# Designing a minibinder against FliE

The target is the bacterial flagellar hook-basal body complex protein FliE.

Target sequence: MIRSIQSHIRGSGQDMGPKVAENRDGDFAKTLKRFIADVDTQLKRADSMMNEFAVGKRADLQNVMIETQKADLSLRLLLRIRNKLVEAYQEIMRMQV

Starting binder: MEEELSEEEQEEIEKLAIEIASGLGEFIEKAKNGEIDESLYNFLKGFLEGAKEALEEESNPEILEILKEMYEEAKEKLEIIKKKL

Structure prediction before any mutation:
């Protein structure tokens, strides 16, 4: 019990300003931007492959479908993040009273 | 099929999503407990900056629509939190 409490406090209560100052990978702004850029790259690649297949410039339909499915999955991850943000705002609105 | 390299890309995207969701989860826990503090404000401010930067570089209409919604929500709620500090 005591070790569990100390681990919890240590993990959440560090208030490690160092992470804000030194760990740019943990910066939510950069993490979000990186995630969006990667999703966008997947979507653009899938779209390009689909267009090339449609006009006969490529014939590997299986690879086109795989890339399209991956891009779709990644877009759904973005939607989940949006939904989680909406949940957070609902909690803020409850606090207004 | 040489899916292993492609799966590494997908795993990285999921890792980024988990990192973002974890931060939002902490935010939600604080909001549920009525713990309004600078940590909550700083998180939203960082998220607002990230969404704004992504909007300026993004051209995909599906992503733009989602980002615009997220940005407007963050901007609006950031003012509410700031007033409660």
């Amino acid at each position: 019990m005591i070790r569990s409490i100390q681990s919890h406090i240590r993990g959440s209560g560090q208030d490690m300003g160092p992470k804000v100052a030194e760990n740019r990978d943990g910066d939510f702004a950069k993490t979000l931007k990186r995630f969006i850029a990667d999703v966008d790259t997947q979507l653009k690649r899938a779209d390009s492959m689909m267009n090339e297949f449609a006009v006969g410039k490529r014939a590997d339909l299986q690879n086109v479908m795989i890339e399209t499915q991956k891009a779709d999955l990644s877009l759904r991850l973005l939607l989940r993040i949006r939904n989680k943000l909406v949940e957070a705002y609902q909690e803020i609105m409850r606090m207004q009273v | 099929m040489e899916e292993e390299l492609s799966e590494e890309e997908q795993e990285e995207i999921e890792k980024l999503a988990i990192e973002i969701a974890s931060g939002l989860g902490e935010f939600i826990e604080k909001a549920k407990n009525g713990e309004i503090d600078e940590s909550l404000y700083n998180f939203l401010k960082g998220f607002l900056e990230g969404a704004k930067e992504a909007l300026e570089e993004e051209s995909n209409p599906e992503i733009l629509e989602i980002l615009k919604e997220m940005y407007e929500e963050a901007k609006e709620k950031l003012e509410i939190i700031k007033k409660k500090l």

All structures and binding effects here are computed predictions, not laboratory measurements.

## L24F + F43Q + L44M

Binder Leu24 rests against target Lys84 and Leu85, while binder Phe43 and Leu44 meet target Phe28 and Tyr89, respectively. Together, the changes have no clear predicted effect on binding. Phe24 adds target Phe28, but Gln43 only grazes it and Met44 has no stable partner. Gains and losses may cancel, and the starting design stays.

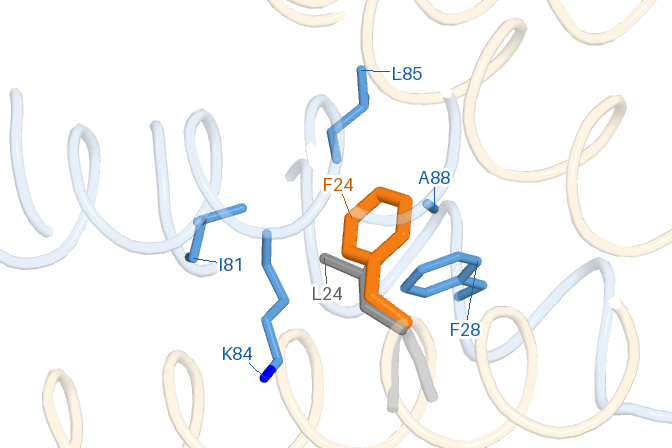
L24F, with the old side chain gray, the new one orange, and target residues including Phe28, Lys84 and Leu85 blue. Dashes in these pictures mark polar contacts in a single prediction; some don't hold up in repeat predictions, and the text doesn't count them.

## F47V + E73L

In helix 2, binder Phe47 contacts target Leu32 and Leu85; in helix 3, binder Glu73 brushes target Tyr89. The pair is binding-neutral in the prediction and is dropped. Val47 trades both leucines for target Phe28, while Leu73 meets target Val86 and Tyr89, so nonpolar contact seems mainly to move.

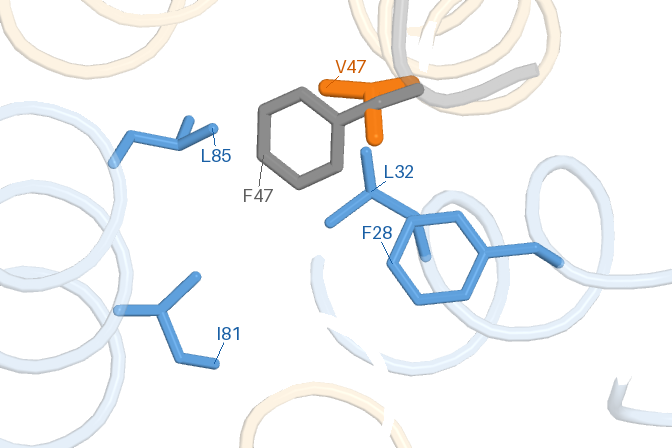
F47V beside target Phe28, Leu32 and Leu85.

## S6D + I13V + I63V

Binder Ser6 hydrogen-bonds to target Glu67, and binder Ile13 touches target Phe35, Asp38 and Gln42. Binder Ile63 sits against target Val39, Asp40, Leu43 and Leu78. This candidate likely ties on predicted binding and is set aside. Asp6 forms a salt bridge with target Lys70 but approaches the like-charged Glu67. Val13 loses Gln42 and Val63 makes only faint contact, losses that the new bridge may offset.

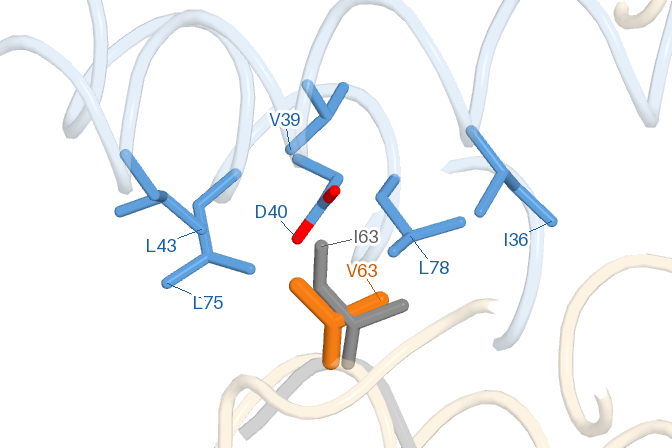
I63V among target Val39, Asp40, Leu43 and Leu78.

## E7L + Q10R

In helix 1, binder Glu7 skims target Lys70, and binder Gln10 hydrogen-bonds to target Gln42 and Ser74. Predicted affinity worsens, so neither change is kept. Neither new side chain finds a lasting partner. The lost hydrogen bonds are a plausible cause: arginine is longer than glutamine, and its side chain can donate hydrogen bonds but not accept them.

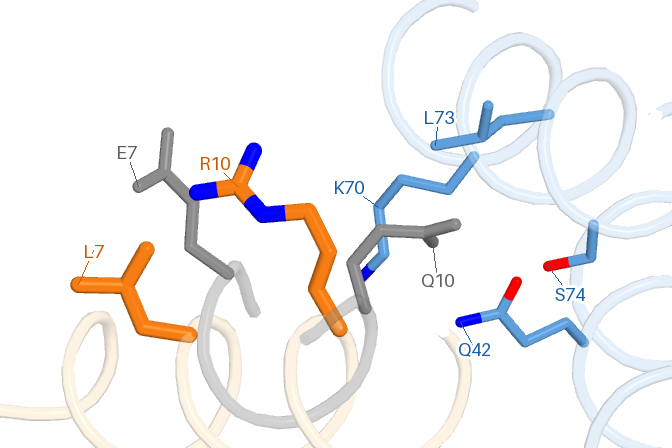
Q10R and E7L near target Gln42, Lys70 and Ser74.

## I13V + L67A

Binder Ile13 lies against target Phe35, Asp38 and Gln42, and binder Leu67 against target Ile36. These changes are predicted to impair binding and are discarded. Val13 exchanges Gln42 for Ser74, Ala67 no longer reaches Ile36, and binder Ile63 loses target Leu78. Since I13V appeared in an earlier tie, suspicion falls on the short alanine, though it is not tested alone.

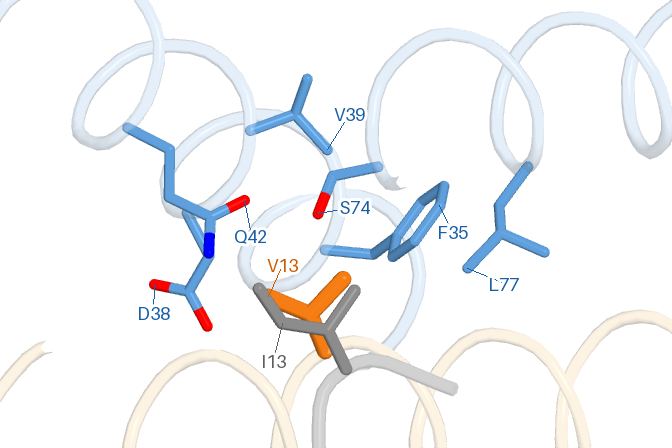
I13V beside target Phe35, Asp38, Gln42 and Ser74.

## I66L + K84P

In helix 3, binder Ile66 contacts target Leu78, Leu79 and Arg82. Binder Lys84 hydrogen-bonds to the backbone of target Met95 and touches Gln96. The pair disfavors binding in the model and is dropped. Leu66 loses Arg82, and Pro84 loses both partners. Proline lacks a backbone NH and may also disturb the end of the helix.

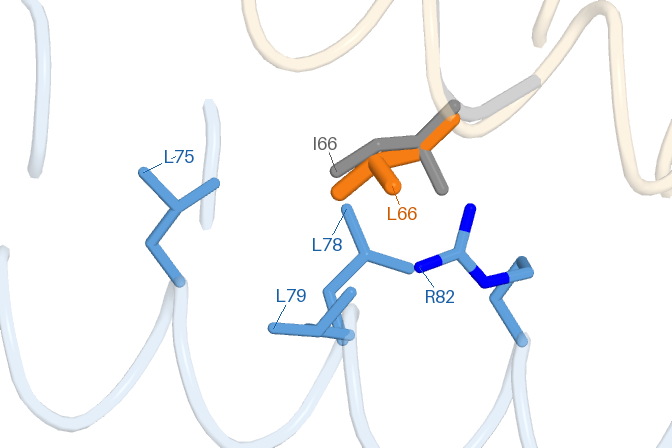
I66L with target Leu78, Leu79 and Arg82.

## L24Y + K32H + E62Y

Binder Leu24 meets target Lys84 and Leu85, binder Lys32 meets target Glu91, and binder Glu62 meets target Leu75. This candidate loses heavily on predicted binding and is rejected. The complex cannot be placed reliably, so no contacts explain the result. Phenylalanine at position 24 was tolerated, making ring size alone an unlikely cause; the tyrosine hydroxyl or either other change could be responsible.

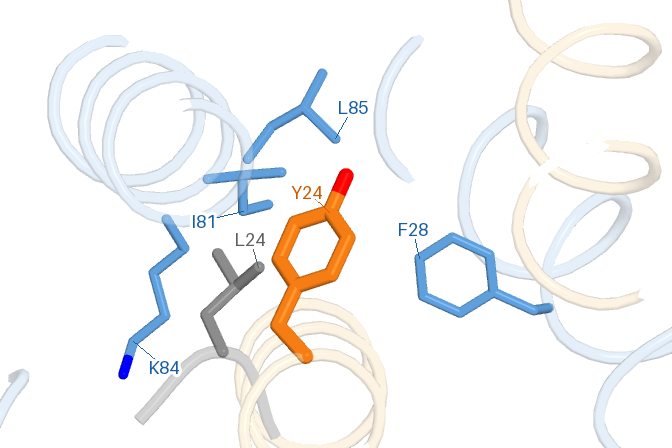
L24Y near target Phe28, Lys84 and Leu85.

## I20D + A51P

Binder Ile20 nestles among target Thr31, Leu32, Phe35 and Ile81, while binder Ala51 grazes Leu32. Predicted affinity falls sharply, and the starting design remains. Again there is no trustworthy bound arrangement. Burying a carboxylate among largely nonpolar groups is costly, and proline can break helix 2, so either change could be the cause.

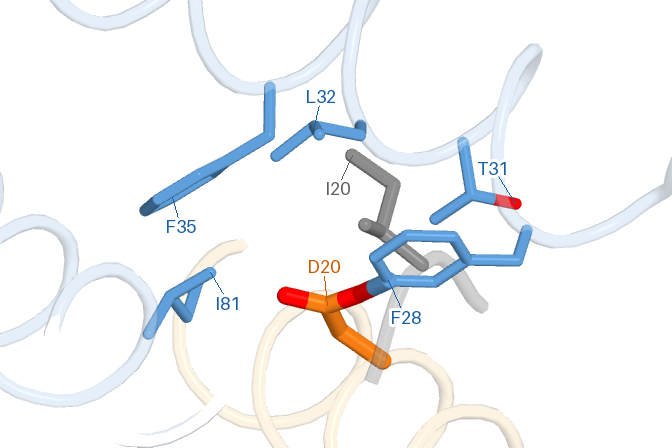
I20D amid target Thr31, Leu32, Phe35 and Ile81.

## A31I + K77Q

Binder Ala31, in helix 1, touches target Glu91. Binder Lys77, in helix 3, lies along target Tyr89 and Met93. Introduced together, the changes greatly improve predicted binding, and this becomes the best design so far.

The larger Ile31 adds target Ile92. Gln77 hydrogen-bonds to the backbone of target Leu85 and contacts Ala88, Tyr89 and Ile92. Nearby, binder Glu76 gains a hydrogen bond to Tyr89. A closer fit around this largely nonpolar stretch probably helps, although the credit cannot be divided between the changes.

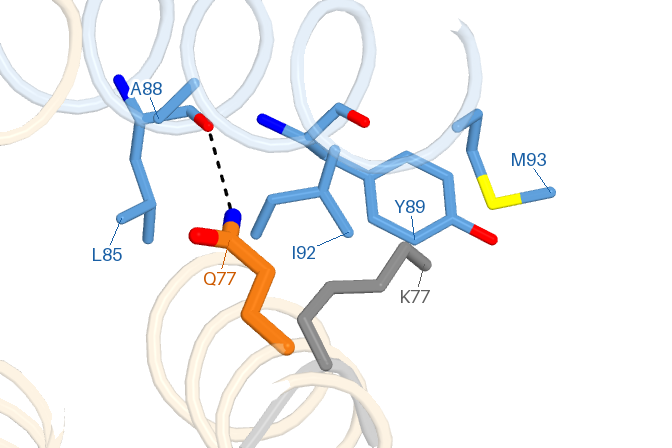
K77Q with target Leu85, Ala88, Tyr89, Ile92 and Met93.

## L16M + G46S + E73L

Binder Leu16 contacts target Arg34 and Phe35, and binder Gly46 brushes target Asp25 and Ala29. Binder Glu73 now rests against target Leu85, Val86 and Tyr89. Applied to the best design so far, this set favors binding in the prediction, and all three changes carry forward.

Flexible Met16 additionally reaches target Thr31 and Asp38. Ser46 touches target Phe28 and hydrogen-bonds to the Ala29 backbone. Leu73 keeps the same neighbors, which should suit a hydrocarbon better than a charge. However, E73L also featured in a tie, and its own contribution is unknown.

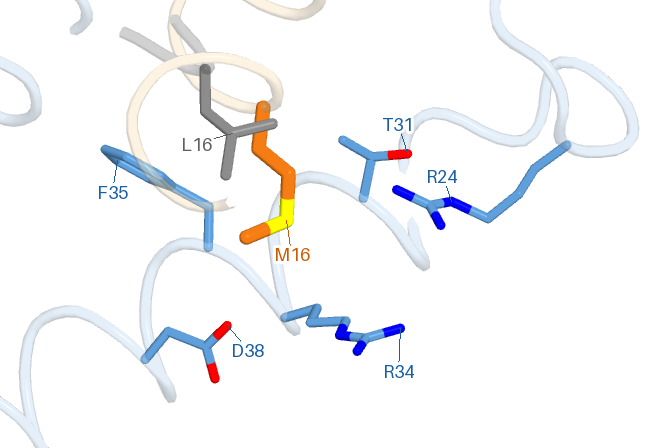
L16M beside target Thr31, Arg34, Phe35 and Asp38.

## E19F + F43E + E49D

Binder Glu19 skims target Phe28 and Thr31, binder Phe43 contacts Phe28, and binder Glu49 grazes target Ala29. The candidate likely ties on modelled binding and is not adopted. Phe19 settles against target Asp27, Phe28 and Thr31, Glu43 trades Phe28 for a backbone hydrogen bond with target Asp25, and Asp49 has no regular contact. One aromatic ring may simply substitute for another.

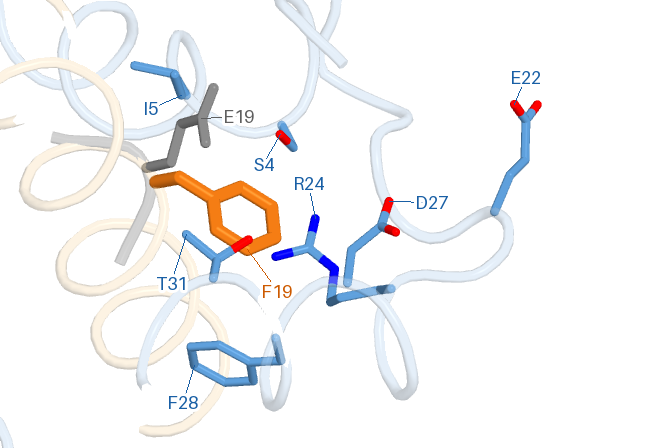
E19F near target Asp27, Phe28 and Thr31.

## K15E + F47V

Binder Lys15 has no consistent target partner, while binder Phe47 touches target Leu32, Ile81 and Leu85. Predicted affinity is maintained, and the design is left as it was. Glu15 is likewise unpaired, and Val47 contacts target Phe28 and Leu85. This second tie involving F47V suggests that position 47 accepts a smaller hydrophobic side chain.

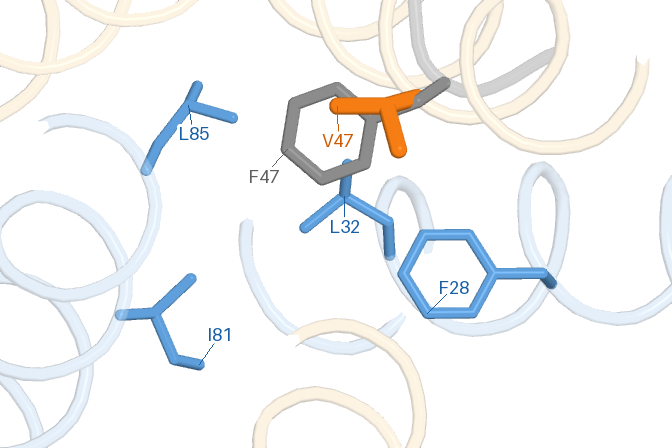
F47V with target Phe28, Leu32, Ile81 and Leu85.

## S6G + E26H + A51G

Binder Ser6 now hydrogen-bonds to target Glu67 and Lys70. Binder Glu26 makes no lasting contact, and binder Ala51 brushes target Leu32. The changes leave predicted binding about the same and are not kept. His26 and Gly51 behave like their predecessors, while Gly6 only skims Lys70. The serine's hydrogen bonds seem dispensable, perhaps because water competes for them.

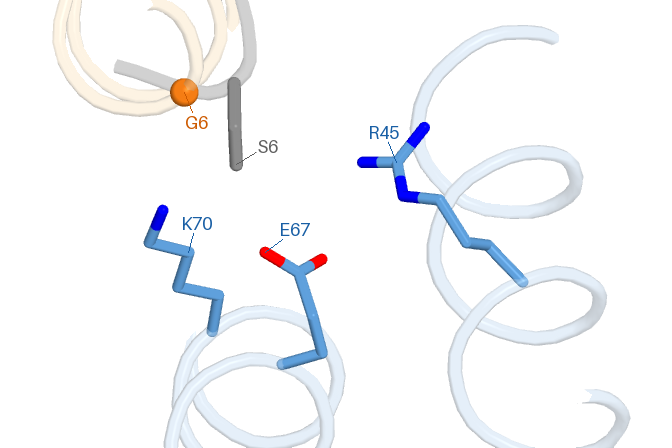
S6G near target Glu67 and Lys70.

## A21E + E49F + A74V

Binder Ala21, Glu49 and Ala74 lightly touch target Lys84, Ala29 and Leu85, respectively. The set is computed to be binding-neutral and is passed over. Glu21 gains a salt bridge with target Arg80, Val74 presses against Leu85, and Phe49 stays marginal. Meanwhile, binder Ser46 loses its hydrogen bond and binder Phe47 loses target Ile81, possibly cancelling the gains.

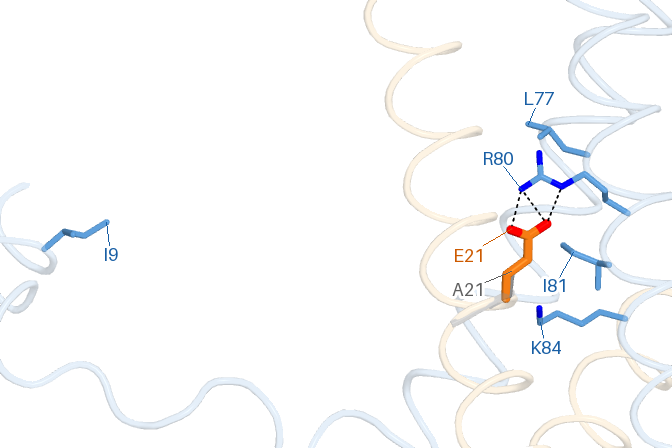
A21E beside target Arg80, Ile81 and Lys84.

## S6K + Q10V + A17V

Binder Ser6 hydrogen-bonds to target Glu67 and Lys70, and binder Gln10 to target Gln42 and Ser74. Binder Ala17 sits against target Phe35 and Leu77. This candidate likely loses on predicted binding and is dropped. Lys6 finds no stable partner, Val10 retains only a contact with Lys70, and Val17 keeps the same neighbors. Both candidates that replace Gln10 lose its hydrogen bonds and fare worse, which implicates it without isolating it.

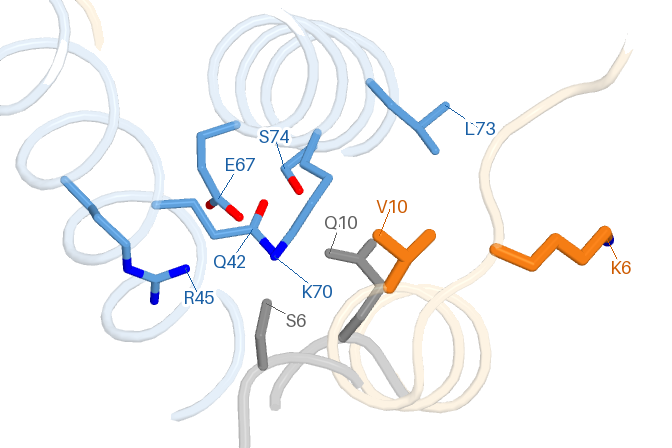
Q10V and S6K with target Gln42, Glu67, Lys70 and Ser74.

## L67F + I80V

In helix 3, binder Leu67 contacts target Ile36, and binder Ile80 contacts target Ile92 and Gln96. Predicted affinity declines, so both original residues stay. Phe67 adds target Leu78 and Val80 keeps its partners, so the contacts do not explain the loss. With the earlier alanine, this hints that leucine is the preferred size at position 67.

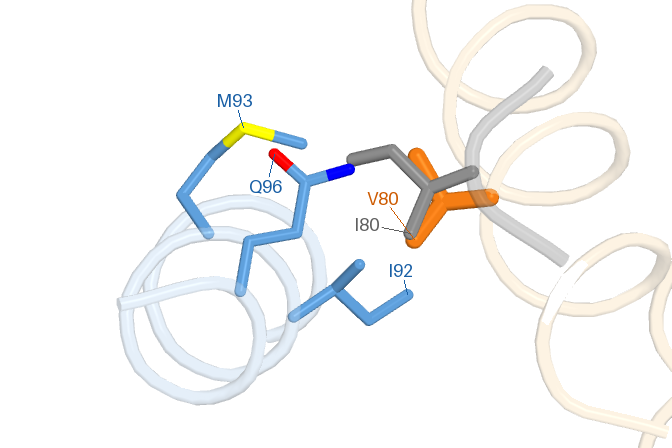
I80V beside target Ile92 and Gln96.

## E8S + K84M

Binder Glu8 has no regular target contact, and binder Lys84 leans on target Met95. The pair has no evident effect on predicted binding and is not retained. Ser8 is also unpaired, and Met84 preserves the Met95 contact. A long, flexible side chain appears sufficient at position 84, charged or not.

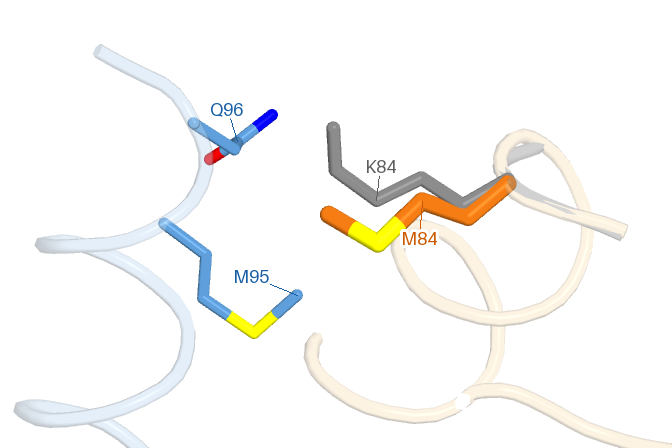
K84M near target Met95 and Gln96.

## The resulting design

The best design overall carries L16M + A31I + G46S + E73L + K77Q. It is predicted to bind far better than the start, with a confidently modelled interface.

Final binder: MEEELSEEEQEEIEKMAIEIASGLGEFIEKIKNGEIDESLYNFLKSFLEGAKEALEEESNPEILEILKEMYELAKEQLEIIKKKL

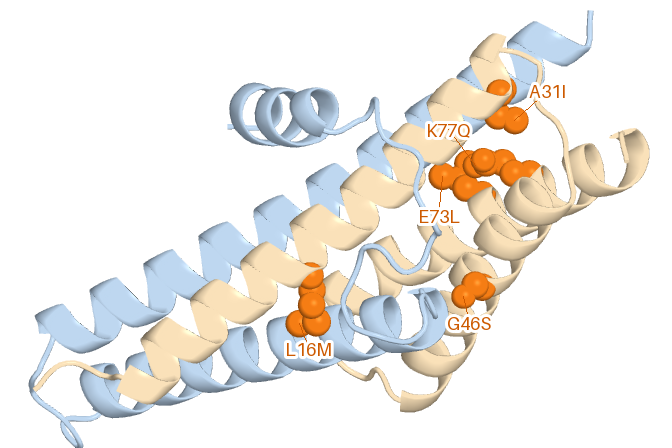
The final complex, with the target pale blue, the binder pale orange and the changed side chains as orange spheres.

## What the predictions favor

The predictions favor broad nonpolar coverage of FliE's helices. Binder Ile13, Met16, Ala17 and Ile20 surround target Phe35, while binder Ile63, Ile66 and Leu67 cover target Ile36, Val39 and Leu78. Around target Leu85, Tyr89 and Ile92, the favored combination is aliphatic binder Ile31 and Leu73 with the neutral amide of Gln77.

Polar side chains appear useful where they have partners: binder Gln10 with target Gln42 and Ser74, and binder Ser46 and Gln77 with the target backbone. Binder positions 43 and 47 tolerate some variation, and the new salt bridges tried bring no net predicted gain.

Because every candidate combines changes, the cautions are inferences. The predictions argue against replacing Gln10, placing a charge at position 20, resizing Leu67, putting proline in the helices, and combining L24Y + K32H + E62Y.